Design review of a helical minibinder against a DUF1844 protein

The starting design was a 68-residue minibinder of two helices, modelled against a DUF1844 domain-containing protein from Acidobacteriota.

Target sequence: MFDRQQAESAGPTPASTATSESPSNSASRAGSAEAPTFIGFVAGLVHSAATYLGLAPNPASGKTEVDLKAAQQMIEILSMLERKTKGNLTPEEERFLQNSLTDLRLTYVRVATSQR

Starting binder sequence: NNEKKEFIRILKNVAQGFYFFVISLIEKAAKKNGSKEAKRAAKKLKKIAKRLFKSFQKLLERLEKALD

Co-folded model of the target and the binder:
């Protein structure tokens, strides 16, 4: 399967590889879907925040419950990551982090208001 | 003790995020391979990851309560 994919993917090979060899092999651009990614890591943190907002079961307890302090803390960590990575993200990564934070902040306010 | 309890809460929350990240990596690797063997291994690895995560969370909860 991978060998067939490799042969058929000759067209998508990025031209951005310098004349000097990249440390990753020619499959590296397809490898972004297979290797750890920034978006993957951020998505894990977003998922954790969502569980604390009551949007998914907590994997430790198996229960759907709200923990606004934990949710706020996850949002603060993601905000810190946004600041620390400013100017160093691809457009896709930037959009994902920005949209995630916007959604989490709005959901936080909605949930916090309904917990009163 | 409030600073120590706050640090433990941060660690619990970040560990949960990391757990979801690890699960996604296991799933992507199995999907890329596609074989029945890879899917079976992924199921086993996800179970192991969940057990380790739950054990870590319980340890942190005990430490947090000990600071009360």
């Amino acid at each position: 399967m991978f060998d067939r994919q490799q042969a058929e993917s000759a067209g998508p090979t990025p031209a951005s590889t310098a004349t000097s060899e990249s440390p990753s092999n020619s499959a590296s651009r397809a490898g972004s879907a297979e290797a750890p990614t920034f978006i993957g890591f951020v998505a894990g943190l977003v998922h954790s925040a969502a569980t604390y907002l009551g949007l998914a079961p907590n994997p430790a307890s198996g229960k759907t419950e709200v923990d606004l302090k934990a949710a706020q803390q996850m949002i603060e960590i993601l905000s810190m990551l946004e600041r620390k990575t400013k100017g160093n993200l691809t457009p896709e990564e930037e959009r994902f982090l920005q949209n995630s934070l916007t959604d989490l902040r709005l959901t936080y306010v909605r949930v916090a208001t309904s917990q009163r | 003790n409030n600073e120590k309890k706050e640090f433990i809460r941060i660690l619990k929350n970040v560990a949960q995020g990391f757990y979801f990240f690890v699960i996604s990596l296991i799933e992507k690797a199995a999907k890329k391979n596609g074989s029945k063997e890879a899917k079976r291994a992924a199921k086993k690895l996800k179970k192991i990851a969940k057990r380790l995560f739950k054990s870590f969370q319980k340890l942190l909860e005990r430490l947090e309560k000990a600071l009360d």

The binder's first helix made most of the contacts. At one end, its Glu6, Ile10 and Asn13 met the target's Gln73, and Glu6 formed a salt bridge with the target's Lys69. In the middle, the binder's Gln16 and Phe20 lay against the target helix carrying Ser48, and farther along, Phe21 and Leu25 reached the target's Pro36. The binder's Tyr19 and, from the second helix, Phe53 and Lys54 rested on the target loop containing Pro59 and Ala60.

All structures here were predicted, and every effect on binding was a computational judgment of the modelled interface, not a measurement. Each step changed binder residues in the incumbent, the best design up to that point, and was compared with it.

Step 1. Alanine in place of Gly17 was predicted to be harmful. The glycine, in the first helix, had only grazed the target's Gly44, Leu45 and Ser48. The added methyl group packed on Leu45, but the binder's Asn13 lost its backbone hydrogen bond to Ser48 and Gln16 stopped packing there, suggesting that the helix needed to sit very close. The glycine stayed.

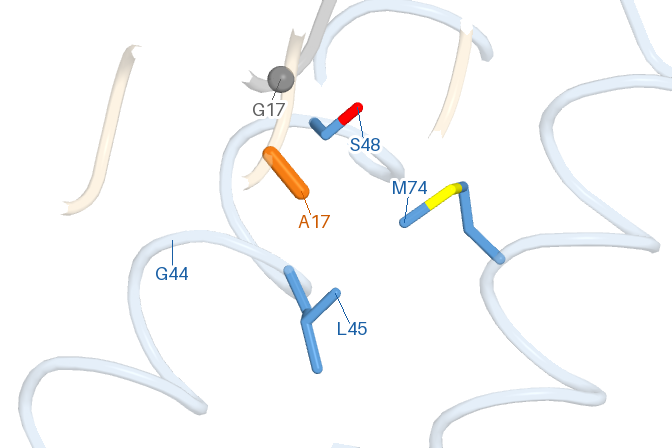
Alanine in place of Gly17 near the target's Gly44, Leu45 and Ser48, with the old side chain gray, the new one orange and target residues blue. Only one of the repeated predictions is pictured each time, with dashes for its possible hydrogen bonds; a bond that most other predictions lack is treated as absent in the text.

Step 2. Serine in place of Asn1, arginine in place of Asn13 and alanine in place of Gly17 together left computed binding about level. Position 1 had no stable contact either way, and Ala17 again met the target's Leu45. Position 13 kept its hydrogen bond to the target's Gln73 but lost those to Ser48 and Tyr52, while the binder's Glu6 lost its own to Gln73. Nothing was carried forward.

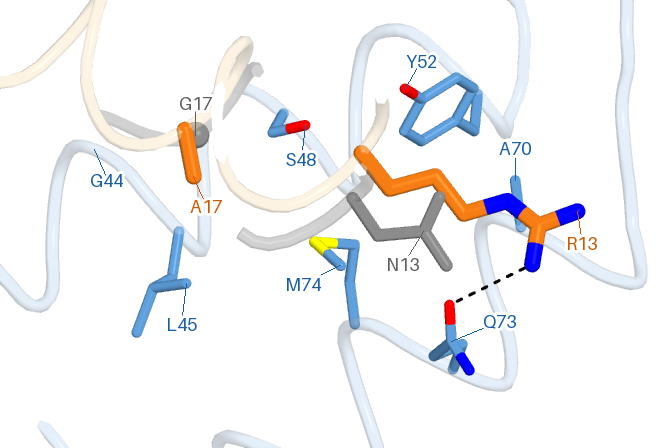
Arginine in place of Asn13 and alanine in place of Gly17, with the target's Leu45, Ser48, Tyr52 and Gln73.

Step 3. Arginine in place of Asn13, alone, was a predicted gain and gave the new incumbent. Like asparagine, it packed on the target's Tyr52 and Ala70, hydrogen-bonded to Gln73 and kept the backbone hydrogen bond to Ser48. It gave up the Tyr52 hydrogen bond and contact with Met74, so the contacts did not explain the gain. The comparison with step 2 suggested that Ala17 had offset it there.

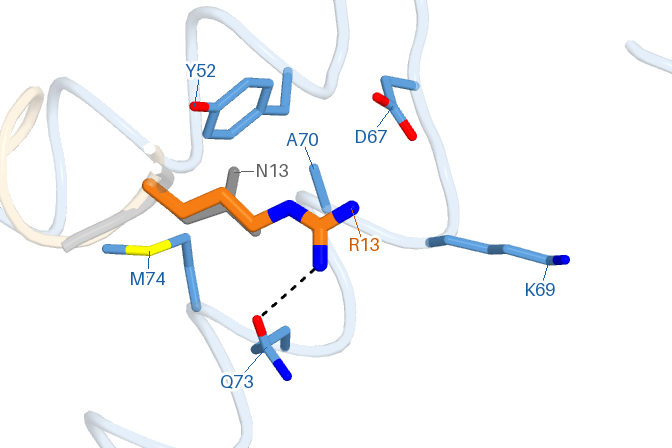
Arginine in place of Asn13, with the target's Tyr52, Ala70, Gln73 and Met74.

Step 4. With threonine in place of Glu6, tyrosine in place of Phe18 and serine in place of Lys32, computed binding went down sharply. The shorter threonine lost the hydrogen bond to the target's Gln73, and position 32 lost its packing on the target's Ser32. Either ring at position 18 only brushed the target's Phe41. No single change could be blamed, and all were dropped.

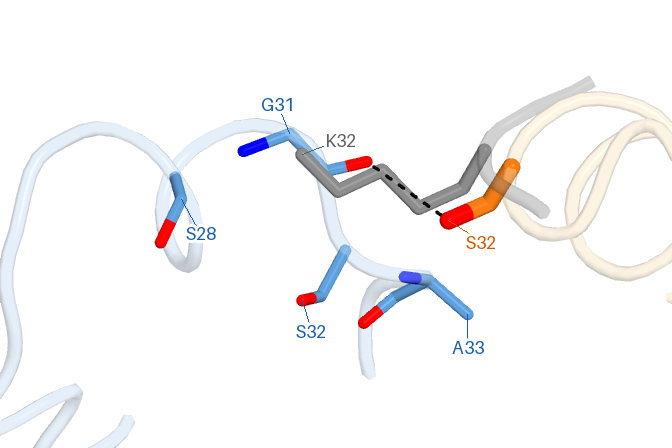
Serine in place of the binder's Lys32, near the target's Gly31, Ser32 and Ala33.

Step 5. Alanine in place of Phe20 brought a large predicted loss and was rejected. The ring had covered the target's Gly44, His47, Ser48, Thr51 and Pro59, bridging helix and loop. With only a methyl group there, the binder could not be placed with confidence, which suggested that the ring was a central anchor.

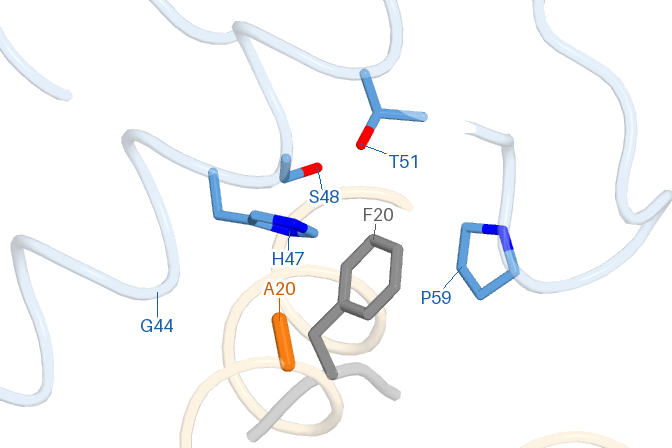
Alanine in place of Phe20, with the target's Gly44, His47, Ser48, Thr51 and Pro59.

Step 6. Valine in place of Phe53 was computed to be strongly unfavorable. From the second helix, phenylalanine had packed on the target's Pro59 and Ala60, which the shorter valine did not reliably reach. The binder's Lys50 picked up Pro59, but Ile10 left the target's Gln73 and Arg13 lost its backbone bond to Ser48. The ring probably steadied the whole pose, and it was kept.

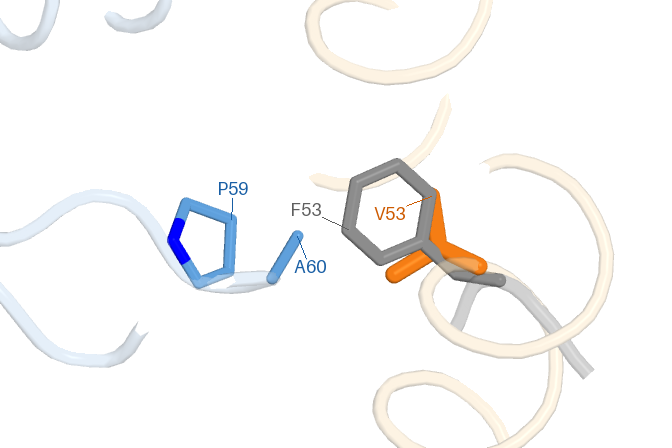
Valine in place of Phe53, beside the target's Pro59 and Ala60.

Step 7. Glutamine in place of Arg13, leucine in place of Phe21 and serine in place of Leu25 underperformed badly in silico. Glutamine preserved arginine's contacts and added the target's Met74. The smaller side chains at 21 and 25 both lost the target's Pro36, while the binder's Phe20 came off Gly44 and Ile10 off Gln73. Thinner hydrophobic packing was a plausible cause, though not an isolated one. The incumbent stood.

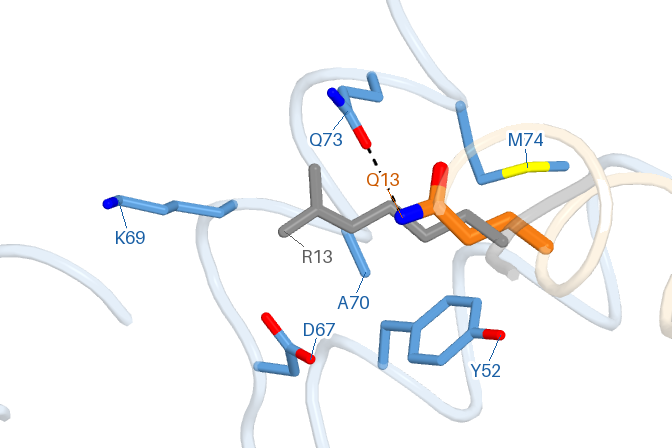
Glutamine in place of Arg13, with the target's Tyr52, Ala70, Gln73 and Met74.

Step 8. Lysine in place of Arg13 was a predicted loss. It kept the positive charge and both hydrogen bonds, and even added packing on the target's Gln73 and Met74, but the pose shifted. Charge alone seemed insufficient, and arginine's flat guanidinium group may have fitted better. Arginine remained.

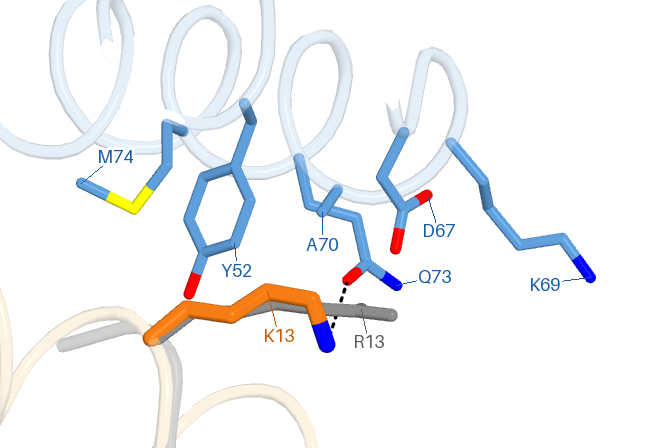
Lysine in place of Arg13, with the target's Tyr52, Ala70, Gln73 and Met74.

Step 9. Valine in place of Glu6 was predicted to be very harmful and was discarded. The hydrogen bond to the target's Gln73 disappeared, as did one from the binder's Gln16 to the target's Asn58. Like threonine in step 4, valine is short and beta-branched, so reduced reach or a less stable helix may have contributed.

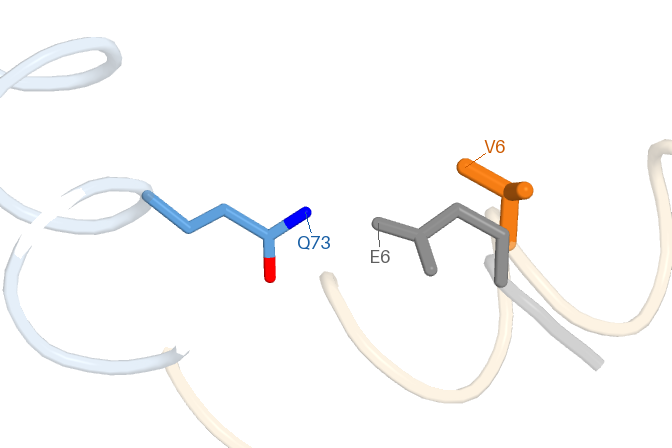
Valine in place of Glu6, near the target's Gln73.

Step 10. Leucine in place of Ile10, leucine in place of Gln16 and methionine in place of Leu25 together outperformed the incumbent in silico, and all were carried forward. Positions 10 and 25 kept their packing on the target's Gln73 and Pro36, respectively. Gln16 had hydrogen-bonded to the target's Ser48, Thr51 and Asn58, whereas leucine packed among Ser48, Thr51, Tyr52 and Pro59. That pocket may have preferred a nonpolar group, which costs less to strip of water, but the change was never tested alone. The binder's Gln57 gained the target's Ala60, while Phe20 lost Thr51 and Glu6 lost its Gln73 hydrogen bond, so that bond appeared dispensable here.

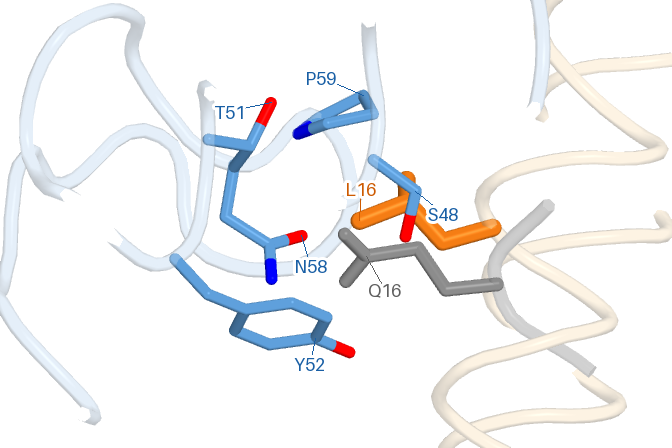
Leucine in place of Gln16, among the target's Ser48, Thr51, Tyr52, Asn58 and Pro59.

Step 11. Arginine in place of Lys28 was predicted to be harmless but was not adopted. Late in the first helix, both side chains merely skimmed the target loop around Thr37, consistent with a peripheral position.

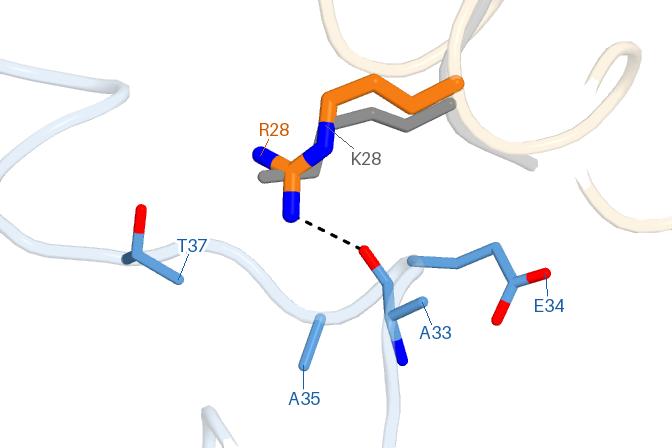
Arginine in place of Lys28, near the target's Ala33, Glu34, Ala35 and Thr37.

Step 12. Computed binding hardly moved with arginine in place of Lys44. This second-helix position made no lasting target contact with either residue, and the lysine stayed.

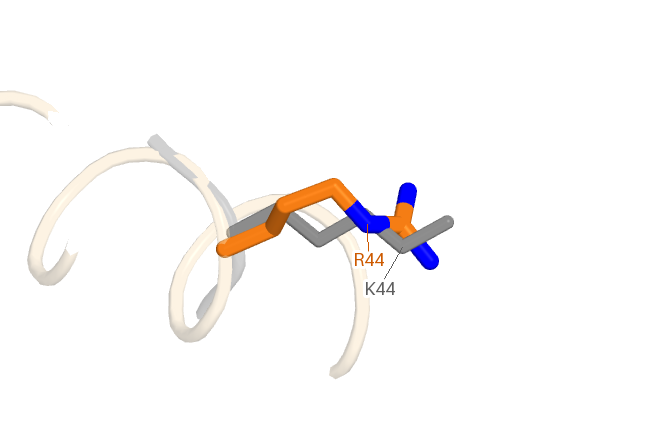
Arginine in place of Lys44, with no target residue close enough to be drawn.

Step 13. Tyrosine in place of Ser24, leucine in place of Lys50 and methionine in place of Gln57 were computed to be neutral overall. Tyrosine made a new contact with the target's Gly40, leucine largely gave up lysine's packing on Pro59, and methionine met Ala60 as glutamine had. The effects may have been small or may have cancelled, and the incumbent was unchanged.

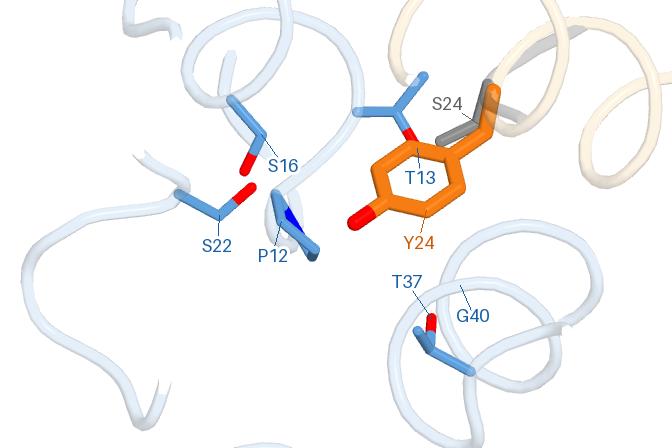
Tyrosine in place of Ser24, with the old binder laid onto the new pose and target residues including Thr37 and Gly40.

Step 14. Valine in place of Tyr19, serine in place of Phe21 and tyrosine in place of Lys28 produced a steep predicted loss. Position 19 left the target's Pro59, and both position 21 and the binder's Met25 left Pro36. In exchange, Ser21 hydrogen-bonded to the backbone of the target's Gly40 and Phe41, Tyr28 reached Pro36, and Glu6 formed a salt bridge with Lys69. These apparently could not replace the lost aromatic packing, and the set was dropped.

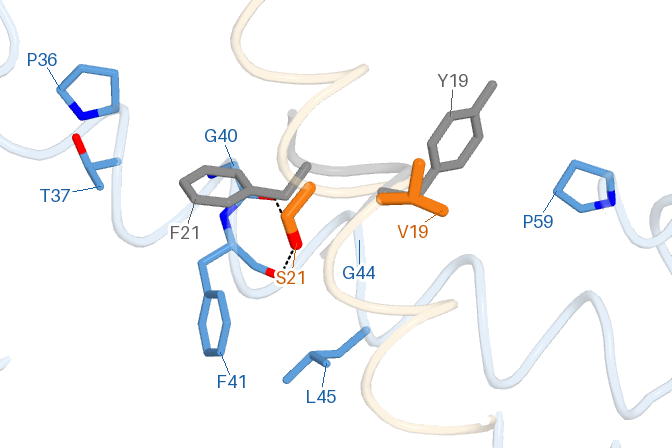
Serine in place of Phe21 and valine in place of Tyr19, with the target's Pro36, Gly40, Phe41 and Pro59.

Step 15. Tryptophan in place of Arg13 sent computed binding far down. The indole packed on the target's Tyr52, Lys69, Ala70 and Gln73, but the hydrogen bond to Gln73 was gone. Bulk seemed a poor substitute for arginine's flexible polar reach, and Arg13 was retained.

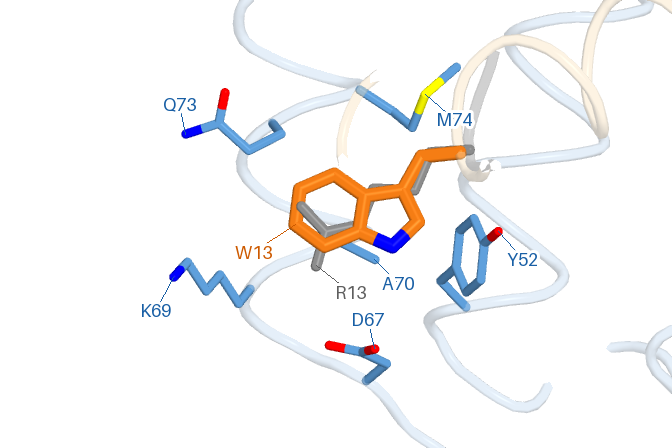
Tryptophan in place of Arg13, with the target's Tyr52, Lys69, Ala70 and Gln73.

Step 16. Proline in place of Gly17 was computed to be highly unfavorable and was rejected. It packed on the target's Leu45, Ser48 and Met74, while the binder's Arg13 traded its backbone bond to Ser48 for one to Tyr52 and added packing on Gln73. Proline probably crowded this close approach and, lacking an amide hydrogen, may also have distorted the helix.

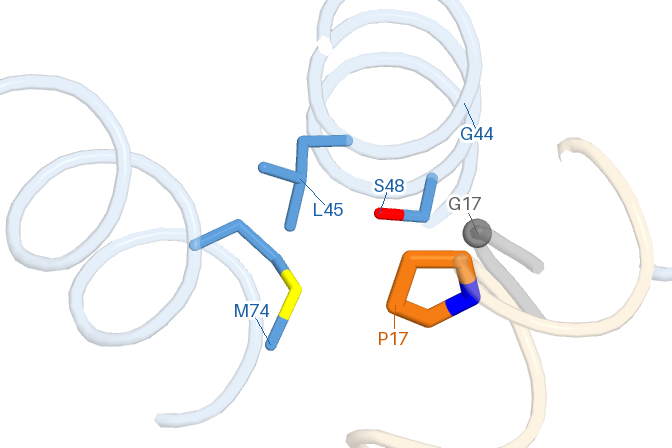
Proline in place of Gly17, with the target's Gly44, Leu45, Ser48 and Met74.

Step 17. Alanine in place of Gly17, tyrosine in place of Ser24 and arginine in place of Lys28 gave neither a predicted gain nor a loss. Alanine touched the target's Leu45, and the binder's Arg13 gained Met74 but again lost its backbone bond to Ser48. Arg28 stayed peripheral. Tyrosine's packing on the target's Gly40 and Ala43 may have compensated for the alanine, though this was not isolated. None of the changes was kept.

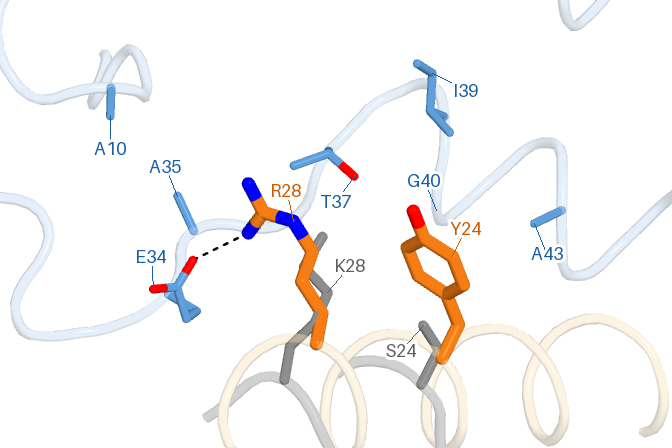
Arginine in place of Lys28 and tyrosine in place of Ser24, with the target's Thr37, Gly40 and Ala43.

Step 18. Lysine in place of Arg13, glutamine in place of Lys28 and isoleucine in place of Phe53 underperformed by a wide margin in silico. Lysine made the same contacts as in step 8, and glutamine made no consistent ones. Isoleucine lost the target's Pro59 and scarcely reached Ala60. The result agreed with the earlier predicted losses at positions 13 and 53, and the incumbent held.

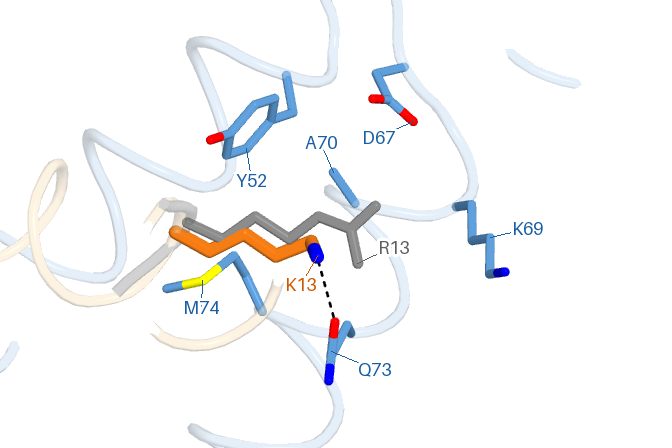
Lysine in place of Arg13, shown from this combination with the target's Tyr52, Ala70, Gln73 and Met74.

The best design overall was that of step 10, carrying Leu10, Arg13, Leu16 and Met25. It far outperformed the start in silico, and its interface was predicted with confidence.

Final binder sequence: NNEKKEFIRLLKRVALGFYFFVISMIEKAAKKNGSKEAKRAAKKLKKIAKRLFKSFQKLLERLEKALD

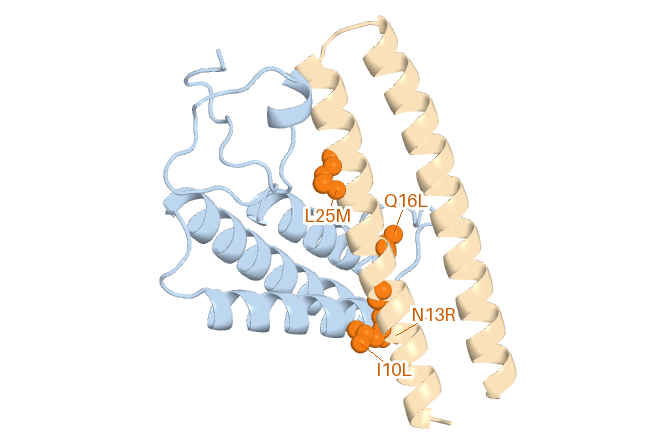
The whole final complex, with the target pale blue, the binder pale orange and side chains that differ from the start as orange spheres.

For this target, the predictions favored aromatic anchors on the binder: Phe20 across the target's Gly44, His47, Ser48 and Pro59, and Phe53 on Pro59 and Ala60. They favored arginine at binder position 13, beside the target's Tyr52 and Gln73, over asparagine, lysine or tryptophan, and glycine at position 17, where the helices came close. On evidence from combined changes only, they also favored leucine at 10 and 16, and Tyr19, Phe21 and Met25 to cover the target's prolines. Arginine served as well as lysine at 28 and 44. The predictions argued against shrinking the aromatic anchors, putting short branched residues at position 6, or filling position 17, especially with proline. Added contacts alone were no reliable sign of better computed binding.